# Fitting a minibinder to an SCP2 domain

The target was an SCP2 domain-containing protein from Actinomycetes, possibly just one domain of it.

Target sequence: MTVGPLFPPERLAALRSGDLADVRAALAGLPRAELAAWLATSEGEAVLRTVFERMPERYTGGPMDGQQTARWVVEREPAETLAYDLVLTEDNCEVRRTGTSGEPTVTLTLDAVSFVEMASAAAQGMDLLLQGRLQIQGDVHLAVRMESLFGLAAPGEPG

Starting binder: SSDEEFVERVEEELDKALKRLIEQFRTLGKLTEEHEEVIEFLKEQVEKKMRKVVRESEDPEEAIERIERGYERVIELIKQLYKQALEEEEEEED

In silico complex, binder last:
Amino acid sequence: MTVGPLFPPERLAALRSGDLADVRAALAGLPRAELAAWLATSEGEAVLRTVFERMPERYTGGPMDGQQTARWVVEREPAETLAYDLVLTEDNCEVRRTGTSGEPTVTLTLDAVSFVEMASAAAQGMDLLLQGRLQIQGDVHLAVRMESLFGLAAPGEPG
Amino acid sequence: SSDEEFVERVEEELDKALKRLIEQFRTLGKLTEEHEEVIEFLKEQVEKKMRKVVRESEDPEEAIERIERGYERVIELIKQLYKQALEEEEEEED
């Protein structure tokens, strides 16, 4: 799946920027199946990597015991799964490739469309969880705090 | 009764089952204040979101499936959280 009428230059530029507000605006009106297909391309992978790399810019933090690692596993059939570790302390977040940190405190697994929607605050993590589009393994306490730690919409805000 | 009343009754029964499970965990006295806050958050969220499904659904069979899955997922998470609380207490007492 390549550039077509659903991916005009403006939408592509917003997606490539990795800026969360620009990404959210670019998702508006884009059919989910078309976005999923695009996120499975090498160009979509680059956008996903950029979104991950910019997540520390949004980290607002919160009370935390020492260092915690949140592993994000992003599924992109037919392309390979993309995974990153967010290494968190009370006031700092670092992005690392999975496997360069110890065992994660929690692992969050979701598809690429759900990931960009959640990371851009276009979807709430609780809705994704209840729909079975987000899976949590490990420290549930840390998992439910993810959105607040990154300054996204508070849990319980309607979508 | 109407399909809407049946869906609402299913949601209410699942909500009652969730509340009984949470109260059983509280009676065991193993939860920290932080664990209690997460449990209350999860309970509030599933209640709110599933009642929205009841109000807005046009397909009763789909609504029931969504409600059952939603409560099941929260129950599984609360059980997992309680297990973690027990493990943390045992480590502290060492």
């Amino acid at each position: 799946m390549t550039v077509g009428p659903l991916f005009p230059p403006e939408r592509l530029a917003a997606l490539r920027s990795g800026d969360l507000a620009d990404v959210r605006a670019a998702l508006a009106g884009l059919p989910r199946a078309e976005l999923a297909a695009w996120l499975a391309t090498s160009e979509g992978e680059a956008v996903l990597r950029t979104v991950f790399e910019r997540m520390p810019e949004r980290y607002t933090g919160g009370p935390m015991d020492g260092q915690q690692t949140a592993r994000w596993v992003v599924e992109r059939e037919p392309a390979e799964t993309l995974a990153y570790d967010l290494v968190l302390t009370e006031d700092n977040c670092e992005v690392r490739r999975t496997g360069t940190s110890g065992e994660p405190t929690v692992t969050l697994t979701l598809d690429a469309v759900s990931f960009v929607e959640m990371a851009s605050a276009a979807a709430q993590g609780m809705d994704l969880l209840l729909q079975g589009r987000l899976q949590i393994q490990g420290d549930v306490h840390l998992a439910v705090r993810m959105e607040s730690l990154f300054g996204l919409a508070a849990p319980g805000e309607p979508g | 009764s109407s399909d809407e009343e049946f869906v609402e009754r299913v949601e209410e029964e699942l909500d009652k089952a969730l509340k009984r499970l949470i109260e059983q965990f509280r009676t065991l006295g193993k939860l920290t204040e932080e664990h209690e806050e997460v449990i209350e958050f999860l309970k509030e969220q599933v209640e709110k979101k599933m009642r929205k499904v009841v109000r807005e659904s046009e397909d009763p069979e789909e609504a029931i499936e969504r409600i059952e899955r939603g409560y099941e997922r929260v129950i599984e998470l609360i059980k997992q959280l309680y297990k973690q609380a027990l493990e943390e207490e045992e480590e502290e007492e060492d």

The site combined nonpolar helical residues (M126, L130, V140, V144) with polar neighbours (Q124, D127, H141) and accessible backbone around G138. The 94-residue binder faced it with helices 2 and 3. Below, positions up to 94 are the binder's, and higher numbers are the target's. All structures were computed models, and all outcomes were predictions rather than measurements.

## 1. Positions 48, 80 and 81

The changes were K to Y at position 48, Q to T at 80 and L to H at 81. K48 had no stable contact, Q80 touched V140 and hydrogen-bonded to the G138 backbone, and L81 grazed H141. One would expect this variant to bind far more weakly than the start. It could not be placed reliably, perhaps partly because threonine was too short to reach G138.

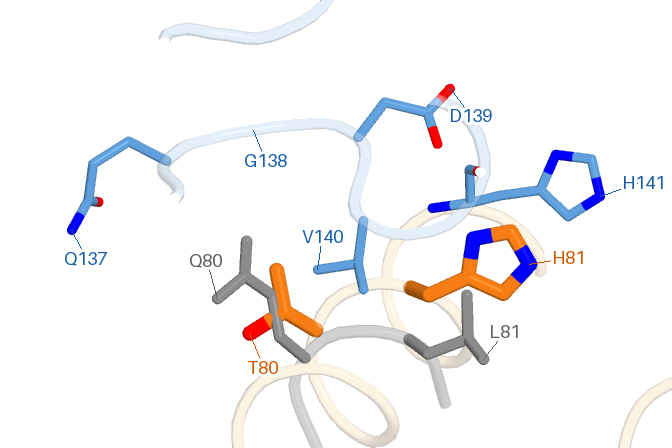
L81H and Q80T overlaid on the earlier pose near G138, V140 and H141, with old side chains gray, new ones orange and target residues blue. These views use one predicted model apiece and draw its polar contacts as dashes; only those that persist from model to model count as bonds in the text.

## 2. Position 69

R to E at position 69 replaced a helix 3 residue without lasting target contact. The variant was predicted to bind less tightly than the running best. Glutamate made no lasting contact either, leaving the loss unexplained.

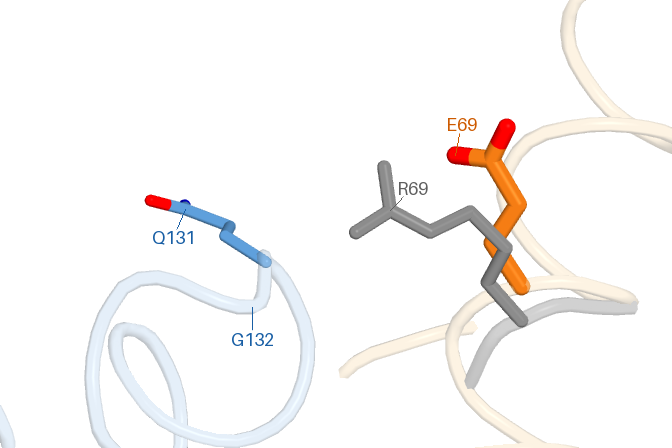
R69E near target Q131 and G132.

## 3. Positions 41, 48 and 74

This variant combined F to W at position 41, K to I at 48 and V to M at 74. F41 rested on V144, K48 lacked a partner, and V74 grazed L130. Against the running best, the prediction was stronger binding, and the changes were kept.

W41 reached both M126 and V144, M74 met M126, and I48 remained unengaged. R73 traded its L130 contact for a hydrogen bond to the L134 backbone. Larger nonpolar side chains plausibly covered M126 better, though no change was isolated.

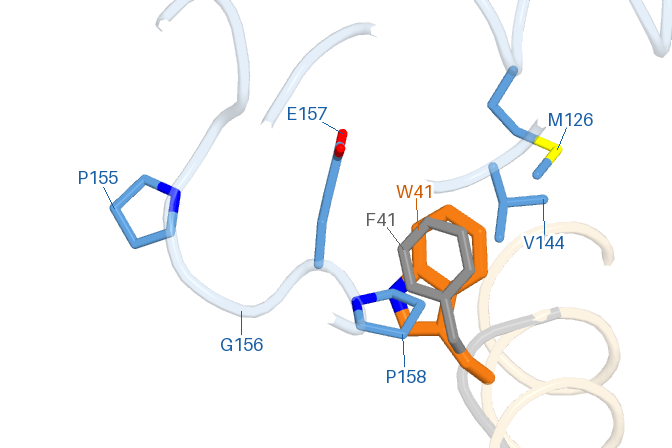
F41W near target M126, V144 and P158.

## 4. Position 80

Q to P at position 80 replaced a glutamine that touched V140 and now hydrogen-bonded to the I136 backbone. Much weaker binding than the running best was expected, and no dependable complex emerged. Proline cannot donate that bond and probably distorted helix 3.

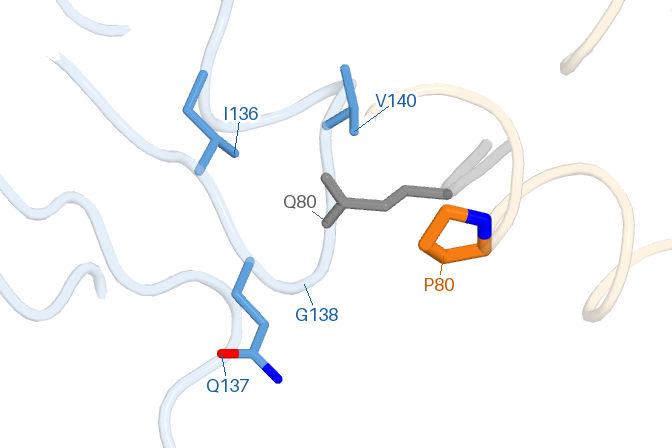
Q80P near target I136, G138 and V140.

## 5. Positions 38, 45 and 69

V to N at position 38, Q to F at 45 and R to V at 69 replaced residues touching H141, M126 and Q131, respectively. This variant was modelled as binding far less tightly than the running best. Its placement was uncertain, so contacts could not identify the cause.

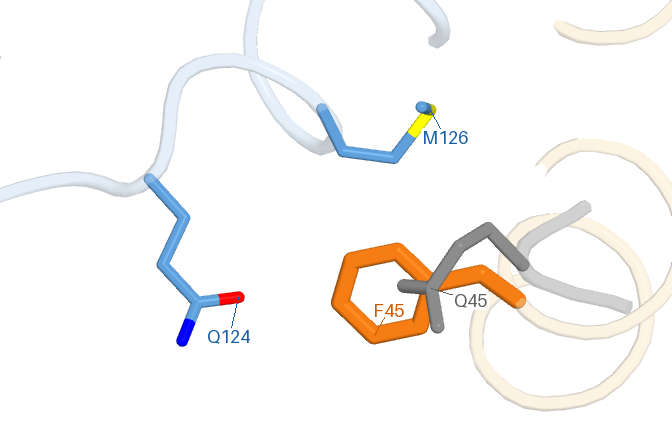
Q45F overlaid on the earlier pose near target Q124 and M126.

## 6. Positions 42, 46 and 73

Next came L to I at position 42, V to A at 46 and R to I at 73. L42 skimmed M126 and V144, V46 lay against L130, and R73 bonded to the L134 backbone. Relative to the running best, predicted binding was far weaker, with no clear binding arrangement. Alanine's smaller surface and isoleucine's lack of a side-chain donor may both have contributed.

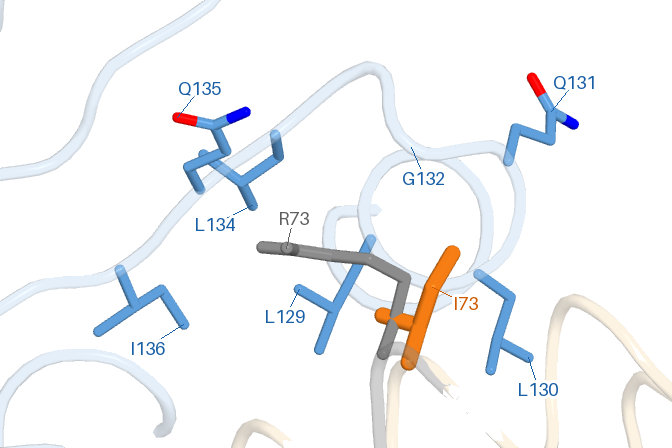
R73I near target L130 and L134.

## 7. Position 69

R to F at position 69 replaced the arginine lying against Q131. One would expect weaker binding than the running best. F69 touched L130, Q131 and G132, while R73 gained contact with L130 and M50 lost it. The wider contact did not explain the loss, though this partly polar edge may have suited a ring poorly.

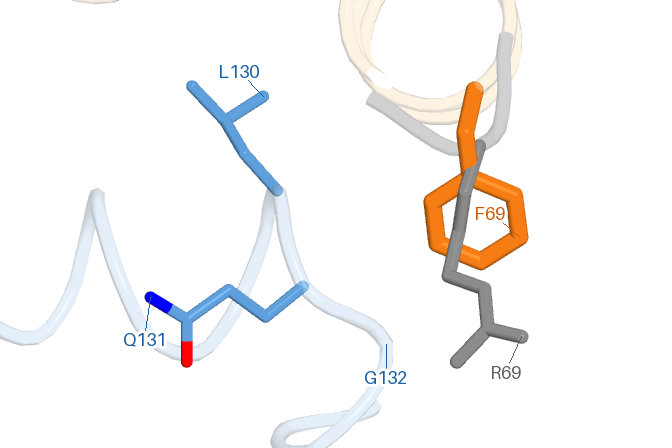
R69F near target L130, Q131 and G132.

## 8. Positions 49, 80 and 81

The changes were K to T at position 49, Q to I at 80 and L to F at 81. K49 formed a salt bridge with D127, hydrogen-bonded to Q124 and lay across M126 and L130. Q80 bonded to I136 and, like L81, touched V140. The variant was predicted to bind much less tightly than the running best and had no convincing placement. Threonine lacks lysine's reach and charge, and isoleucine lacks an amide, so polar anchors were probably lost on both helices.

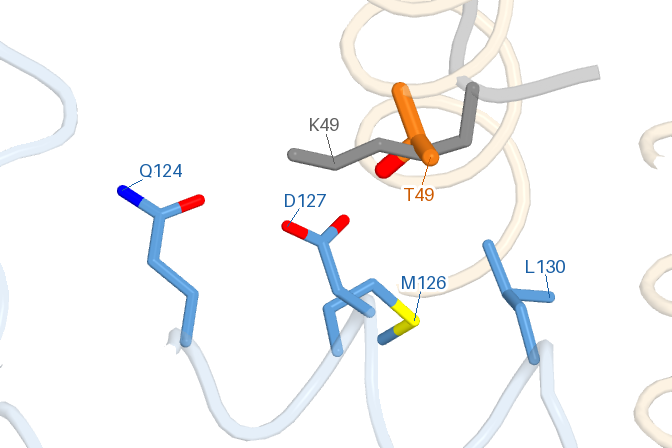
K49T near target Q124, M126, D127 and L130.

## 9. Position 73

R to N at position 73 shortened the residue bonded to the L134 backbone. Against the running best, computed binding was far stronger, and the change was carried forward.

N73 hydrogen-bonded to the L130 backbone, and M74 gained contact with L130. A short amide may have let helix 3 settle more snugly, while giving up less freedom of motion than arginine.

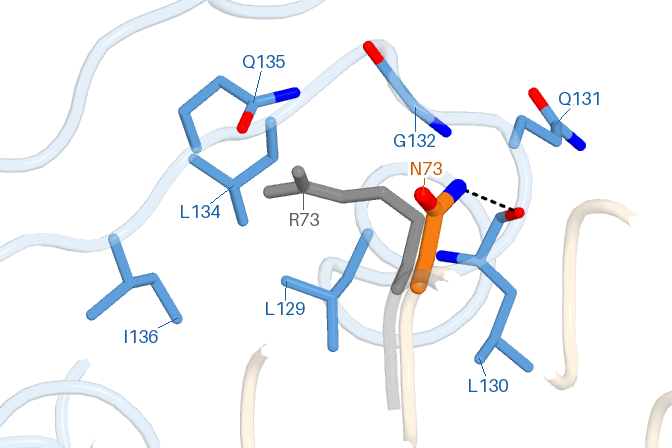
R73N near target L130 and L134.

## 10. Positions 49, 74 and 80

This variant carried K to R at position 49, M to N at 74 and Q to Y at 80. K49 held its network around D127, M74 covered M126 and L130, and Q80 bonded to the I136 and G138 backbone. It was expected to bind far more weakly than the running best. No trustworthy complex resulted. Possible causes included polarity against the nonpolar patch and the missing glutamine amide.

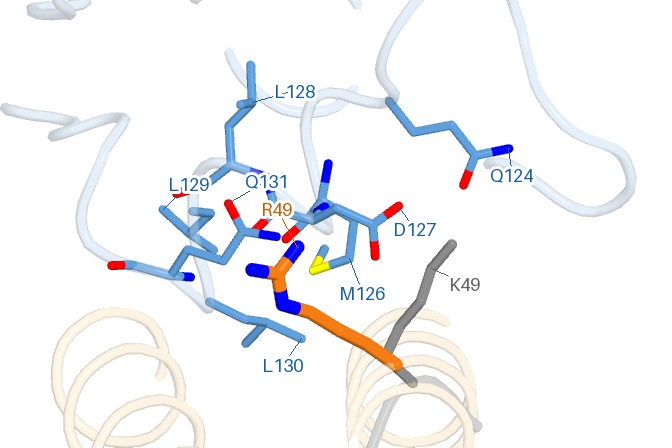
K49R overlaid on the earlier pose near target Q124, D127 and L130.

## 11. Positions 35, 38 and 84

The changes were H to D at position 35, V to L at 38 and Q to N at 84. H35 had no regular partner, V38 touched H141, and Q84 touched D139. The variant was predicted to bind more tightly than the running best, and replaced it.

D35 hydrogen-bonded to H141, L38 spanned V140, H141 and V144, and N84 bonded to the G138 backbone, although W41 lost contact with E157. Fuller packing and new hydrogen bonds may have shared the credit.

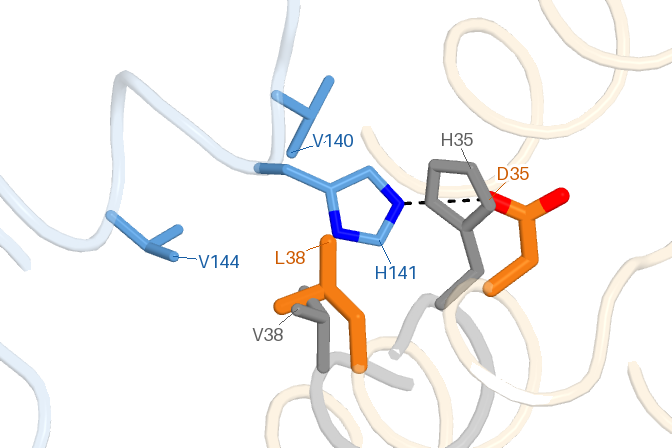
V38L and H35D near target V140, H141 and V144.

## 12. Positions 34, 73 and 80

E to F at position 34 accompanied N to E at 73 and Q to L at 80. E34 touched H141, while N73 and Q80 bonded to target backbone. Beside the running best, modelled binding was far weaker, and the binder's position was unresolved. Neither charged glutamate nor leucine has a side-chain donor for backbone carbonyls, a likely contributor.

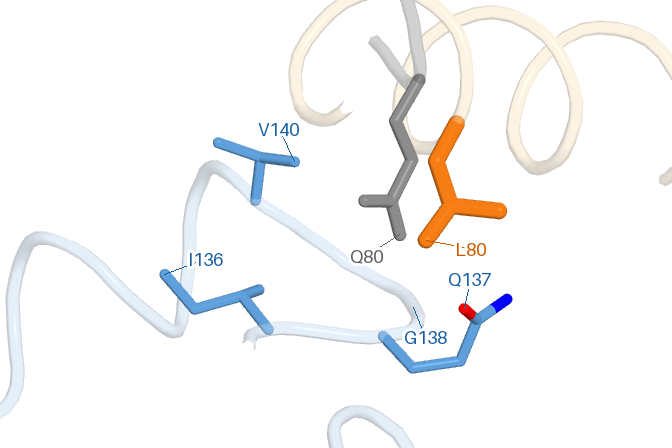
Q80L overlaid on the earlier pose near target I136, G138 and V140.

## 13. Positions 39, 46 and 69

Next came I to L at position 39, V to F at 46 and R to E at 69. I39 lacked stable contact, V46 touched L130, and R69 touched Q131. One would expect weaker binding than the running best. L39 stayed unengaged and E69 retained Q131, but F46 only grazed L130 and M74 lost M126. The ring may have disturbed packing, though E69 had also been unfavorable alone.

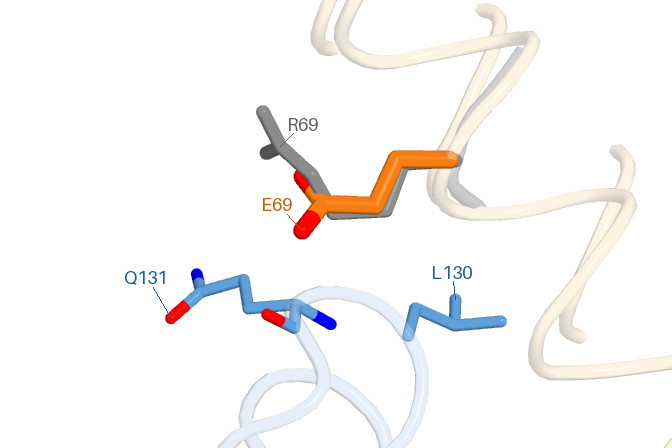
R69E near target L130 and Q131.

## 14. Positions 45, 69 and 70

The changes were Q to L at position 45, R to K at 69 and G to I at 70. Q45 touched M126, R69 touched Q131, and G70 skimmed L130. The variant was predicted to bind far less tightly than the running best.

L45 met M126 and L130, I70 met L130, and K69 made only glancing contacts. M74 lost both M126 and L130, and L77 lost I136, suggesting that added bulk displaced helix 3.

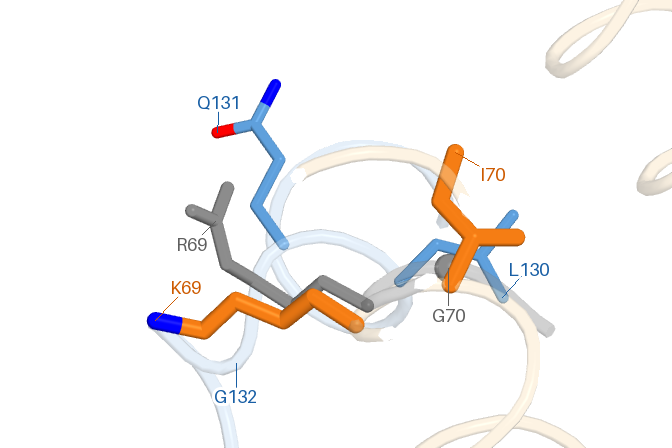
R69K and G70I near target L130, Q131 and G132.

## 15. Positions 35, 42 and 45

This variant combined D to Q at position 35, L to M at 42 and Q to V at 45. D35 bonded to H141, L42 skimmed M126, V140 and V144, and Q45 touched M126. Against the running best, the prediction was far weaker binding, without a reliable placement. Disruption of the H141 bond or valine's poor fit in helices might have contributed.

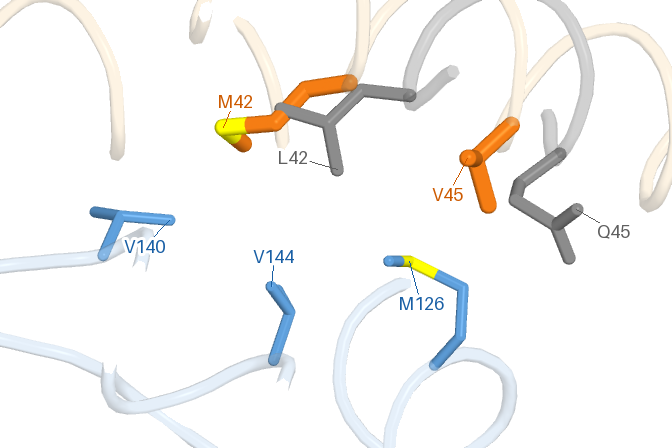
Q45V and L42M near target M126, V140 and V144.

## What this target wants

Variant 11, which included the changes from variants 3 and 9, was best overall and was predicted to bind far more tightly than the start.

Final binder: SSDEEFVERVEEELDKALKRLIEQFRTLGKLTEEDEELIEWLKEQVEIKMRKVVRESEDPEEAIERIERGYENMIELIKQLYKNALEEEEEEED

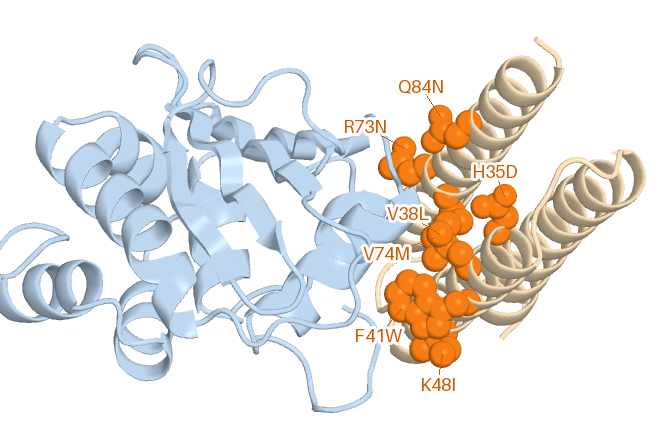
The final complex, with the target pale blue, the binder pale orange and side chains differing from the start as orange spheres.

The predictions favored nonpolar side chains over two target patches: W41, V46 and M74 around M126 and L130, and L38, W41, L77 and L81 around V140 and V144. Around these they favored well-placed polar groups: K49 for D127 and Q124, D35 for H141, and the amides N73, Q80 and N84 for target backbone. Only N73 was shown to help as a single change.

They disfavored proline at 80, glutamate or phenylalanine at 69 and, within combined changes, extra bulk at 46 or 70. Every variant replacing Q45, K49 or Q80 fared far worse, usually alongside other changes, so the predictions supported keeping all three.